The target was an XRE family transcriptional regulator from an unclassified Chryseobacterium; the sequence used may be a single domain of that protein.

Target sequence: MIKFKLLEARKRRKYTQEYMAAALYMDISNYSRRENGQIKINRKEWQRLAEVLTIPLEQIYESDDEGFLKDQTMDNHTFGNNSSQNISELQKSIEKLVLEMDKLKEEIHHLKSRNRY

Starting binder sequence: SNPLLDRLEKHRNGIGTALSTFAKITGNPGAADADADADADDAADPDEVFDLDELDKAETPEEKLILMFIMLRKLQRANRRMVREVKELLAAA

Modelled complex:
């Protein structure tokens, strides 16, 4: 059963399915199947979605059955106390990767234009 | 041993290292998998510009991590496309 409350709340926030999938650390197709009712959303996932959307859980929750009370652990890890240093390090790594990608794109473009030679 | 393919392989390895760091920070080892939605390659925009300023605009560490994951996945797709393009250029020579 399509999760219409979830879909409406996501669209109201103008979030893409990609953004919501990233918030659950999953692929967009796995999130899309959850939103469309093809895969069941467990309790931890519901709680996480409500947090990301910044609304009460009851405004998006739609039960398929009661068997979902037995959770599996994609636990809320504390986003740890030294996370800002590690996050800053990760951001610098991503910035380098983007810069190298741009250089690689330019080099491939130049190869295409010189191929006549 | 084409130098451009070597750089692309190093770039791929760098993305993998960044995903492993992401997985360590978030406590989600599954995030490091170079997984599964590979069929999204055809949606990749070769002219897509990565907006690094979006990372600085994030108001929480959690929001920043979400945006970083999106960027890392986009980098994976762009890298795979560039490898394919270079191999096609070399095969056409």
């Amino acid at each position: 059963m399509i999760k219409f409350k979830l879909l409406e709340a996501r669209k109201r926030r103008k979030y893409t399915q990609e953004y919501m999938a990233a918030a659950l650390y999953m692929d967009i197709s796995n999130y899309s199947r959850r939103e469309n009712g093809q895969i069941k959303i467990n309790r931890k996932e519901w709680q996480r979605l409500a947090e990301v959307l910044t609304i009460p859980l009851e405004q998006i929750y739609e039960s398929d059955d009661e068997g979902f009370l037995k959770d599996q652990t994609m636990d809320n890890h504390t986003f740890g106390n030294n996370s800002s240093q590690n996050i800053s390090e990760l951001q610098k790594s991503i910035e380098k990767l983007v810069l190298e990608m741009d250089k690689l794109k330019e080099e491939i473009h130049h190869l295409k234009s010189r191929n006549r030679y | 041993s084409n130098p451009l393919l070597d750089r692309l392989e190093k770039h791929r390895n760098g993305i993998g290292t960044a995903l492993s760091t992401f997985a360590k920070i978030t406590g989600n080892p599954g995030a490091a998998d170079a997984d599964a939605d590979a069929d999204a390659d055809d949606a990749a925009d070769p002219d897509e510009v990565f907006d690094l300023d979006e990372l600085d605009k994030a108001e929480t560490p959690e929001e920043k991590l979400i945006l970083m994951f999106i960027m890392l996945r986009k980098l994976q797709r762009a890298n795979r496309r560039m490898v394919r393009e270079v191999k096609e250029l070399l095969a056409a020579a």

Both the structures and the binding effects described here were computed, the latter from a model's own scoring of the interface, and nothing was measured.

## Step 1: H11L + A78Q

Taken together, H11L + A78Q appeared binding-neutral in the predictions, and the template was kept. His11, on the binder's first helix, had packed on the target's Leu97, Glu100, Met101 and Leu104, and its side chain had hydrogen-bonded to the backbone of Leu97. Leu11 kept all the packing but lost the hydrogen bond. On the fourth helix, Ala78 had only grazed the target's Met101, whereas Gln78 packed on it. The new packing may have offset the lost hydrogen bond, though the pair was not separated.

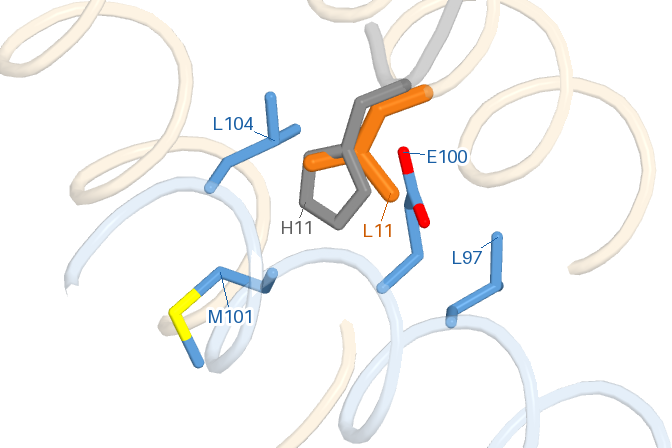
H11L on the binder, with the old side chain in gray, the new one in orange and the target's Leu97, Glu100, Met101 and Leu104 in blue. Throughout, dashed lines are the polar contacts of just the one model drawn; only those that persist from model to model count as bonds in the text.

## Step 2: F22Q + A78Q

A change was made to the unaltered template: F22Q + A78Q. The predicted outcome for binding was no real change, and neither substitution was carried forward. Phe22, on the first helix, had packed on the target's Tyr25 and Leu90; Gln22 kept Leu90 but gave up Tyr25. Gln78 again packed on the target's Met101. The aromatic contact with Tyr25 therefore seemed dispensable in this pairing, possibly because Gln78 compensated.

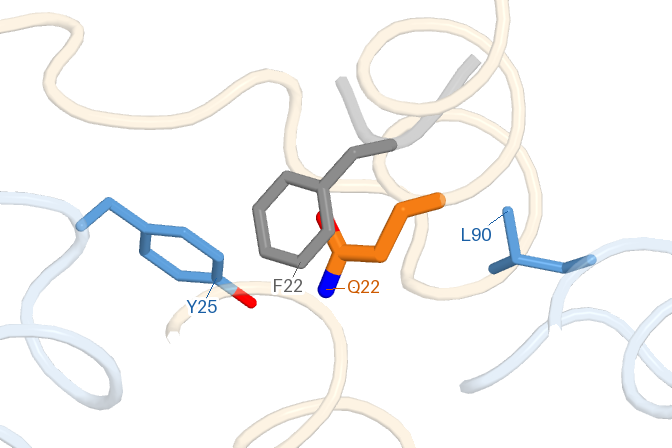
F22Q on the binder, shown with the target's Tyr25 and Leu90.

## Step 3: E62D

As a result of E62D, predicted affinity increased, and Asp62 became part of the template. Glu62, on the binder's fourth helix, had formed a salt bridge with the target's Arg48 and packed against it, while lying close to the like-charged Glu51 of the target. Asp62 kept the salt bridge without that unfavorable proximity. Its shorter side chain, still negative, probably suited this mixed-charge site better. The gain came despite the loss of a salt bridge between the binder's Arg77 and the target's Glu18.

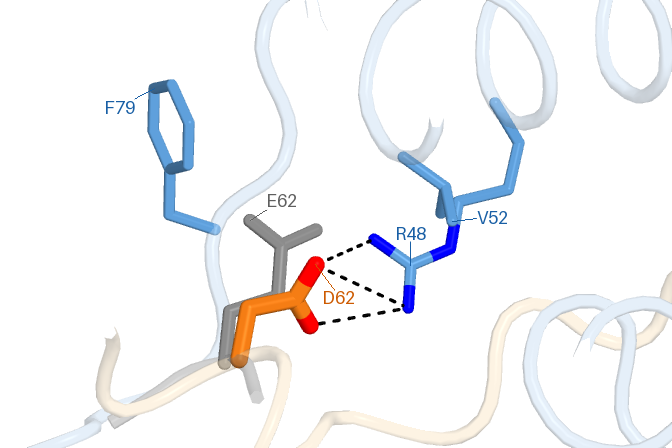
E62D on the binder, shown with the target's Arg48, Val52 and Phe79.

## Step 4: D33S + D42L

Taken together, D33S + D42L were predicted to be neutral for binding, so the template stayed as it was. Asp33 lay in a loop and Asp42 on the short second helix, and neither had a steady contact with the target. Ser33 and Leu42 made none either. Removing two negative charges so far from the partner probably left little for the interface to register.

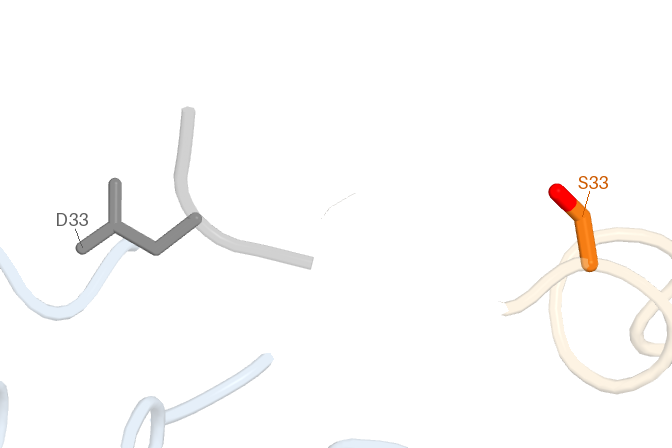
D33S on the binder, with the old binder laid onto the new pose and no target residue close enough to be drawn.

## Step 5: L75M

A change was made to the middle of the fourth helix: L75M. The predicted outcome for binding was essentially no change, and Leu75 was retained. Leu75 had packed on the target's Leu97, Val98 and Met101, and Met75 packed on the same three residues. Elsewhere, the binder's Lys74 gained a salt bridge with the target's Glu18, while its Met71 lost packing on Ile94. The likely reason for the tie is that one flexible, nonpolar side chain replaced another of similar size.

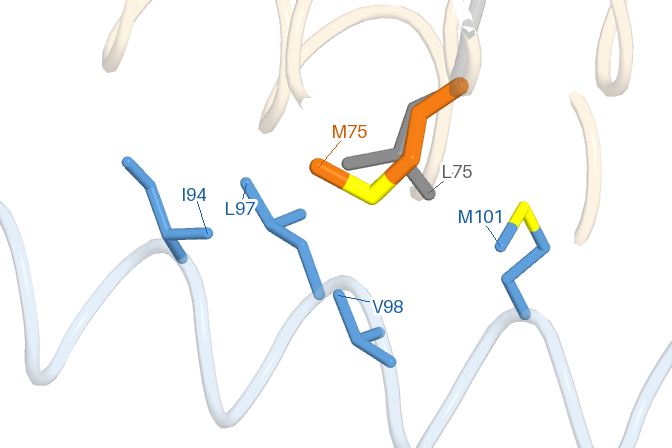
L75M on the binder, shown with the target's Ile94, Leu97, Val98 and Met101.

## Step 6: A18L + N79R

As a result of A18L + N79R, predicted affinity increased, and both substitutions entered the template. Ala18, on the first helix, had only brushed the target's Leu90 and Leu97; Leu18 packed on Ser93 and Ile94. On the fourth helix, Asn79 had made no steady contact, whereas Arg79 packed on the target's Met101. Larger side chains probably covered more of the target's surface, outweighing some packing lost by the binder's His11, Ile15 and Phe22. The two were never tested apart, so the gain belongs to the pair.

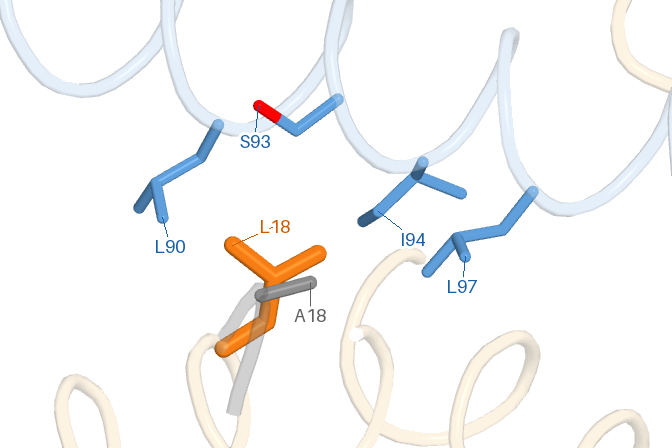
A18L on the binder, shown with the target's Leu90, Ser93, Ile94 and Leu97.

## Step 7: L65I

Taken on its own, L65I appeared to disfavor binding in the predictions, and Leu65 was kept. This fourth-helix residue had packed on the target's Ile87. Ile65 held that contact and added Asn82, while the binder's Ala31 gained packing on Tyr25 and its Asp37 lost packing on Asp27. The contacts do not explain the decline. Leucine and isoleucine are equally greasy but differently shaped, so a subtler matter of fit is possible.

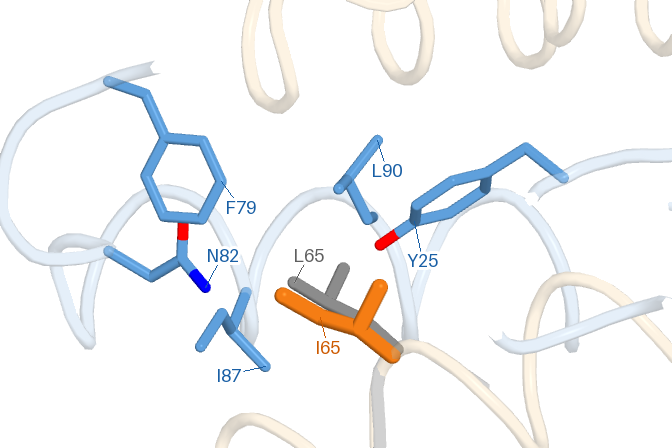
L65I on the binder, shown with the target's Tyr25, Phe79, Asn82, Ile87 and Leu90.

## Step 8: F22Q + I70V

A change was made at two helical positions: F22Q + I70V. The predicted outcome for binding was a steep decline, and the template was left alone. Ile70, on the fourth helix, had packed on the target's Glu18, Tyr19 and Ala22; the smaller Val70 reached only Glu18. On the first helix, Gln22 kept Phe22's contact with Tyr25 and added Leu90. Since F22Q had been tolerated in another pairing, the lost packing at position 70 is the likelier cause, but this pair does not prove it.

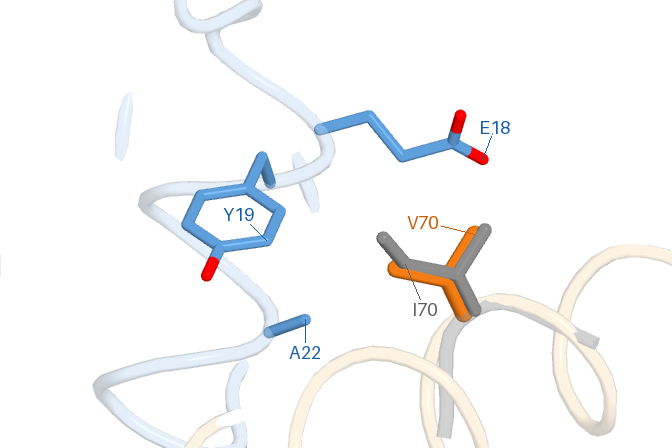
I70V on the binder, shown with the target's Glu18, Tyr19 and Ala22.

## Step 9: K64L + I70E

As a result of K64L + I70E, predicted affinity fell sharply, and neither substitution was adopted. Glu70 lost Ile70's packing on the target's Tyr19 and Ala22 and set a negative charge beside the target's Glu18, a probable source of repulsion. Leu64, also on the fourth helix, kept Lys64's packing on Ile87 but not its hydrogen bond to Gln91. The binder's Asp56 and Arg73 also lost their polar links to the target's Gln91 and Asp27.

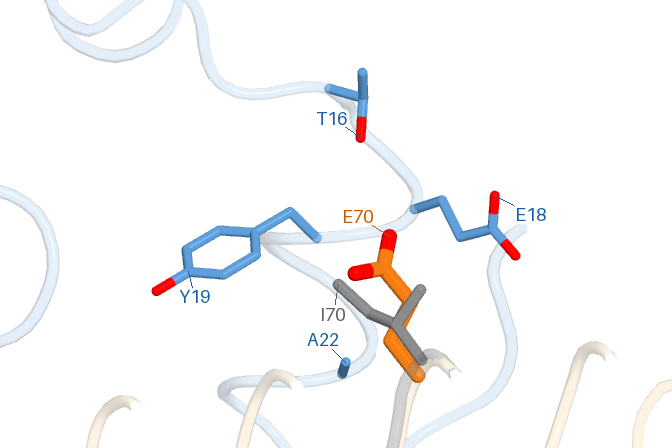
I70E on the binder, shown with the target's Thr16, Glu18, Tyr19 and Ala22.

## Step 10: L89V

Taken on its own, L89V was predicted to be binding-neutral, and the template did not change. Leu89, near the end of the fourth helix, had packed on the target's Lys112. Val89 packed there too and also touched Leu111 and Asn115, while the binder's Met82 lost its contact with Leu104. Either nonpolar side chain seemed adequate at this edge of the interface.

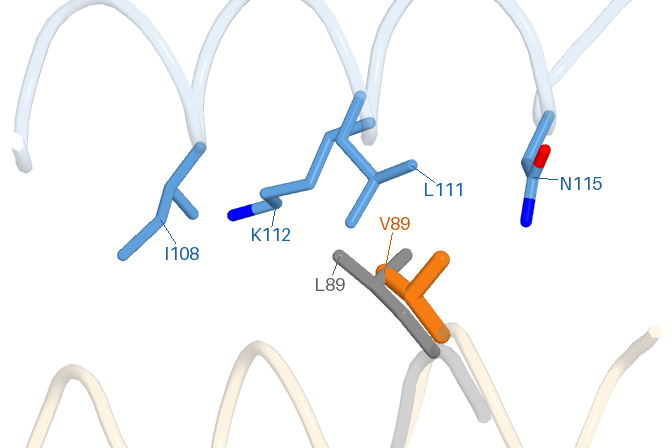
L89V on the binder, shown with the target's Ile108, Leu111, Lys112 and Asn115.

## Step 11: K64L

A change was made to the template at one position: K64L. The predicted outcome for binding was no meaningful change, and Lys64 remained. Its hydrogen bond to the target's Gln91 disappeared, but Leu64 packed on both Ile87 and Gln91, which probably made up for it. The binder's Arg7, His11 and Leu18 each lost a contact, while Ile15 and Phe22 each gained one. This result also shifts suspicion for the sharp fall of K64L + I70E onto Glu70.

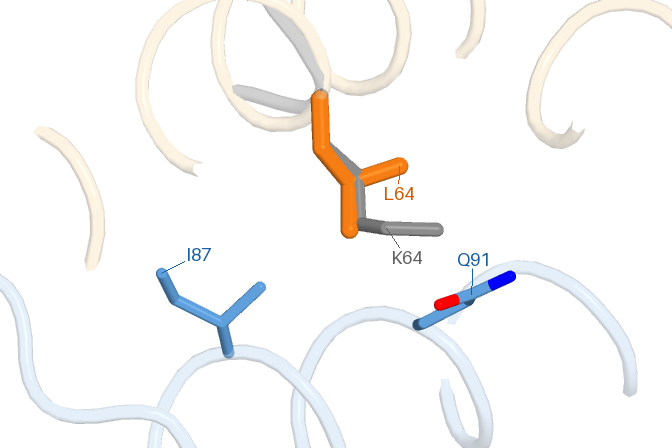
K64L on the binder, shown with the target's Ile87 and Gln91.

## Step 12: I15L

As a result of I15L, predicted affinity held, and the substitution was not carried forward. Ile15, on the first helix, had made only slight contact with the target's Leu97, and Leu15 packed on it properly. The exchange swapped one nonpolar side chain for another of equal size, which may be why the closer contact counted for little.

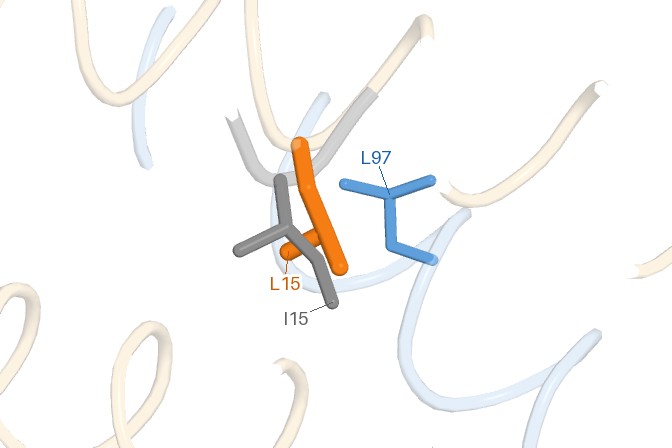
I15L on the binder, shown with the target's Leu97.

## Step 13: D62R

Taken on its own, D62R appeared to disfavor binding strongly in the predictions, and Asp62 stayed in place. The substitution reversed the charge at the site altered in step 3. Arg62 lost the salt bridge with the target's Arg48, and although it formed a new one with Glu51 and packed on Phe79, these did not compensate. Placing a positive charge near Arg48 was probably the main fault.

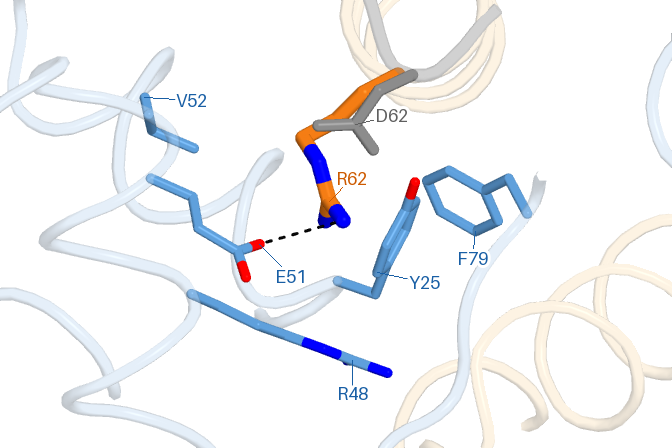
D62R on the binder, shown with the target's Tyr25, Arg48, Glu51, Val52 and Phe79.

## Step 14: E85N

A change was made late in the fourth helix: E85N. The predicted outcome for binding was no change, and Glu85 was kept. In the starting design this residue had formed a salt bridge with the target's Lys112, but in the current template it only skirted Ile108 and Lys112, as did Asn85. With no salt bridge left to lose, removing the charge probably cost little.

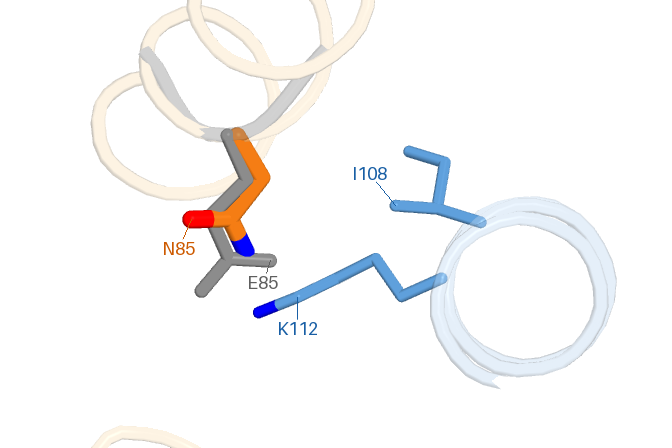
E85N on the binder, shown with the target's Ile108 and Lys112.

## Step 15: G27L + K64Y

As a result of G27L + K64Y, predicted affinity decreased, and the template was retained. Gly27, in the loop after the first helix, had no steady contact; Leu27 packed on the target's His77 and Gly80. Tyr64 kept the packing on Ile87 and the hydrogen bond to Gln91, and also packed on Gln91. The binder's Arg7, His11 and Leu18 lost the same contacts as under K64L, which had been neutral, so those losses are a poor explanation. The contacts do not show which substitution did the harm.

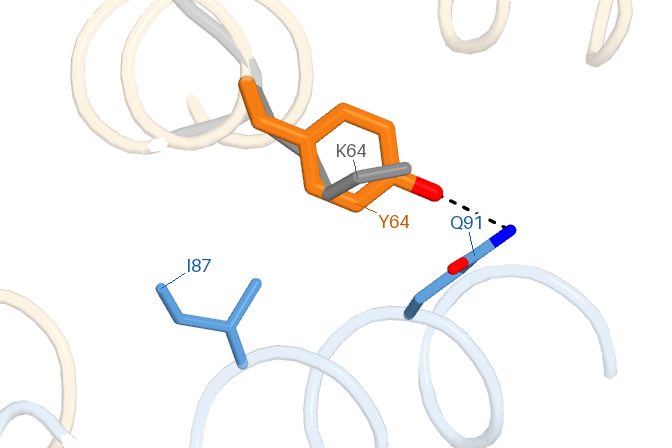
K64Y on the binder, shown with the target's Ile87 and Gln91.

## Step 16: I66Y

Taken on its own, I66Y appeared in the predictions to disfavor binding strongly, and Ile66 was kept. This fourth-helix residue had packed on the target's Tyr19, Ala22 and Ala23. Tyr66 made no steady contact, and the whole binder shifted in its predicted pose, with the binder's Leu4, Arg7 and His11 losing contacts at the far side. The larger, more polar aromatic ring was probably too big for the space isoleucine had filled.

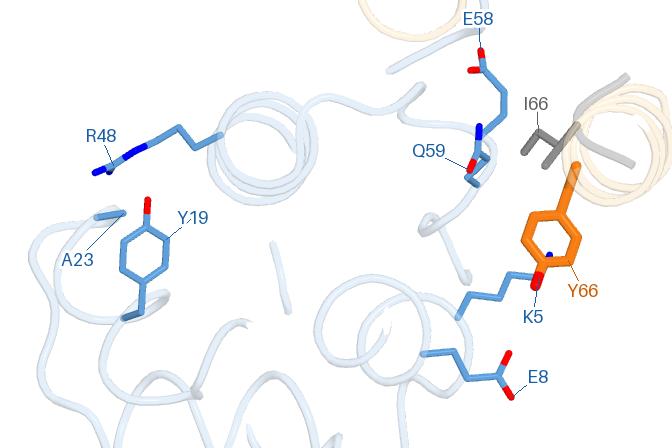
I66Y on the binder, shown with the target's Lys5, Glu8, Tyr19, Ala23, Arg48, Glu58 and Gln59.

## Step 17: L52V + D62R

A change was made on the third and fourth helices: L52V + D62R. The predicted outcome for binding was a severe decline, and neither substitution was accepted. Val52 kept Leu52's packing on the target's Glu95 and Val98. Arg62 again exchanged the Arg48 salt bridge for one with Glu51, and now lay close to the like-charged Arg48. As D62R alone had done similar damage, it probably accounts for much of the loss here.

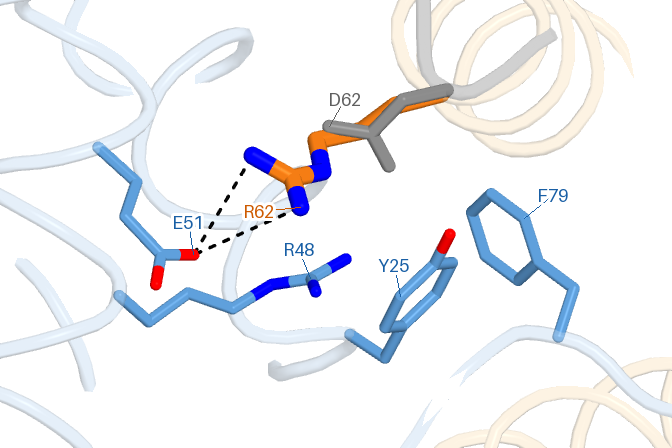
D62R on the binder, shown with the target's Tyr25, Arg48, Glu51 and Phe79.

## The final design

The best design overall was the template from step 6, carrying E62D, A18L and N79R. It was predicted to bind far better than the starting design.

Final binder sequence: SNPLLDRLEKHRNGIGTLLSTFAKITGNPGAADADADADADDAADPDEVFDLDELDKAETPDEKLILMFIMLRKLQRARRRMVREVKELLAAA

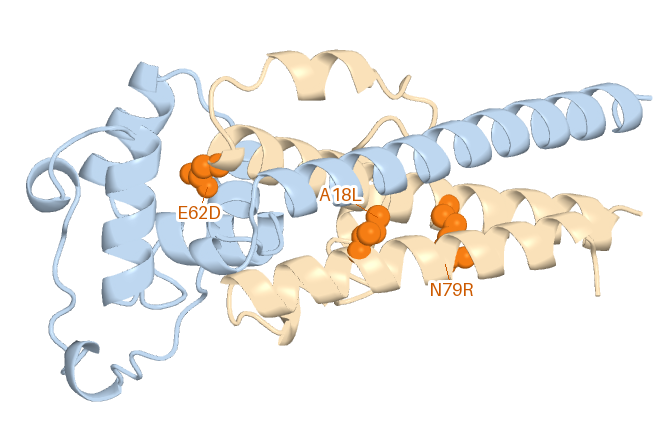
The whole final complex, with the target in pale blue, the binder in pale orange and the side chains that differ from the start as orange spheres.

## What this target wants from a binder

The predictions favor a binder whose fourth helix carries most of the interface. At position 66, a mid-sized aliphatic residue suited the target's Tyr19, Ala22 and Ala23, and tyrosine did not. Position 70, beside the same patch, appeared to need isoleucine: valine and glutamate both came with steep predicted losses, though each was tested in a pair. Leucine was favored over isoleucine at position 65.

Position 62 called for a negative charge facing the target's Arg48, with aspartate preferred to glutamate and arginine strongly disfavored. Leu18 and Arg79 were favored together, over Ser93, Ile94 and Met101, but their separate shares are unknown.

Other positions were more forgiving. Nonpolar exchanges at 15, 75 and 89 changed little, as did K64L and E85N. Changes at 11 and 22 were tolerated alongside A78Q.

The predictions advise against a positive charge near Arg48, a negative charge near Glu18, and a bulky aromatic residue against Tyr19 and its neighboring alanines. They also show that gaining a contact is not enough: L65I and G27L + K64Y both added packing and were still predicted to bind less well.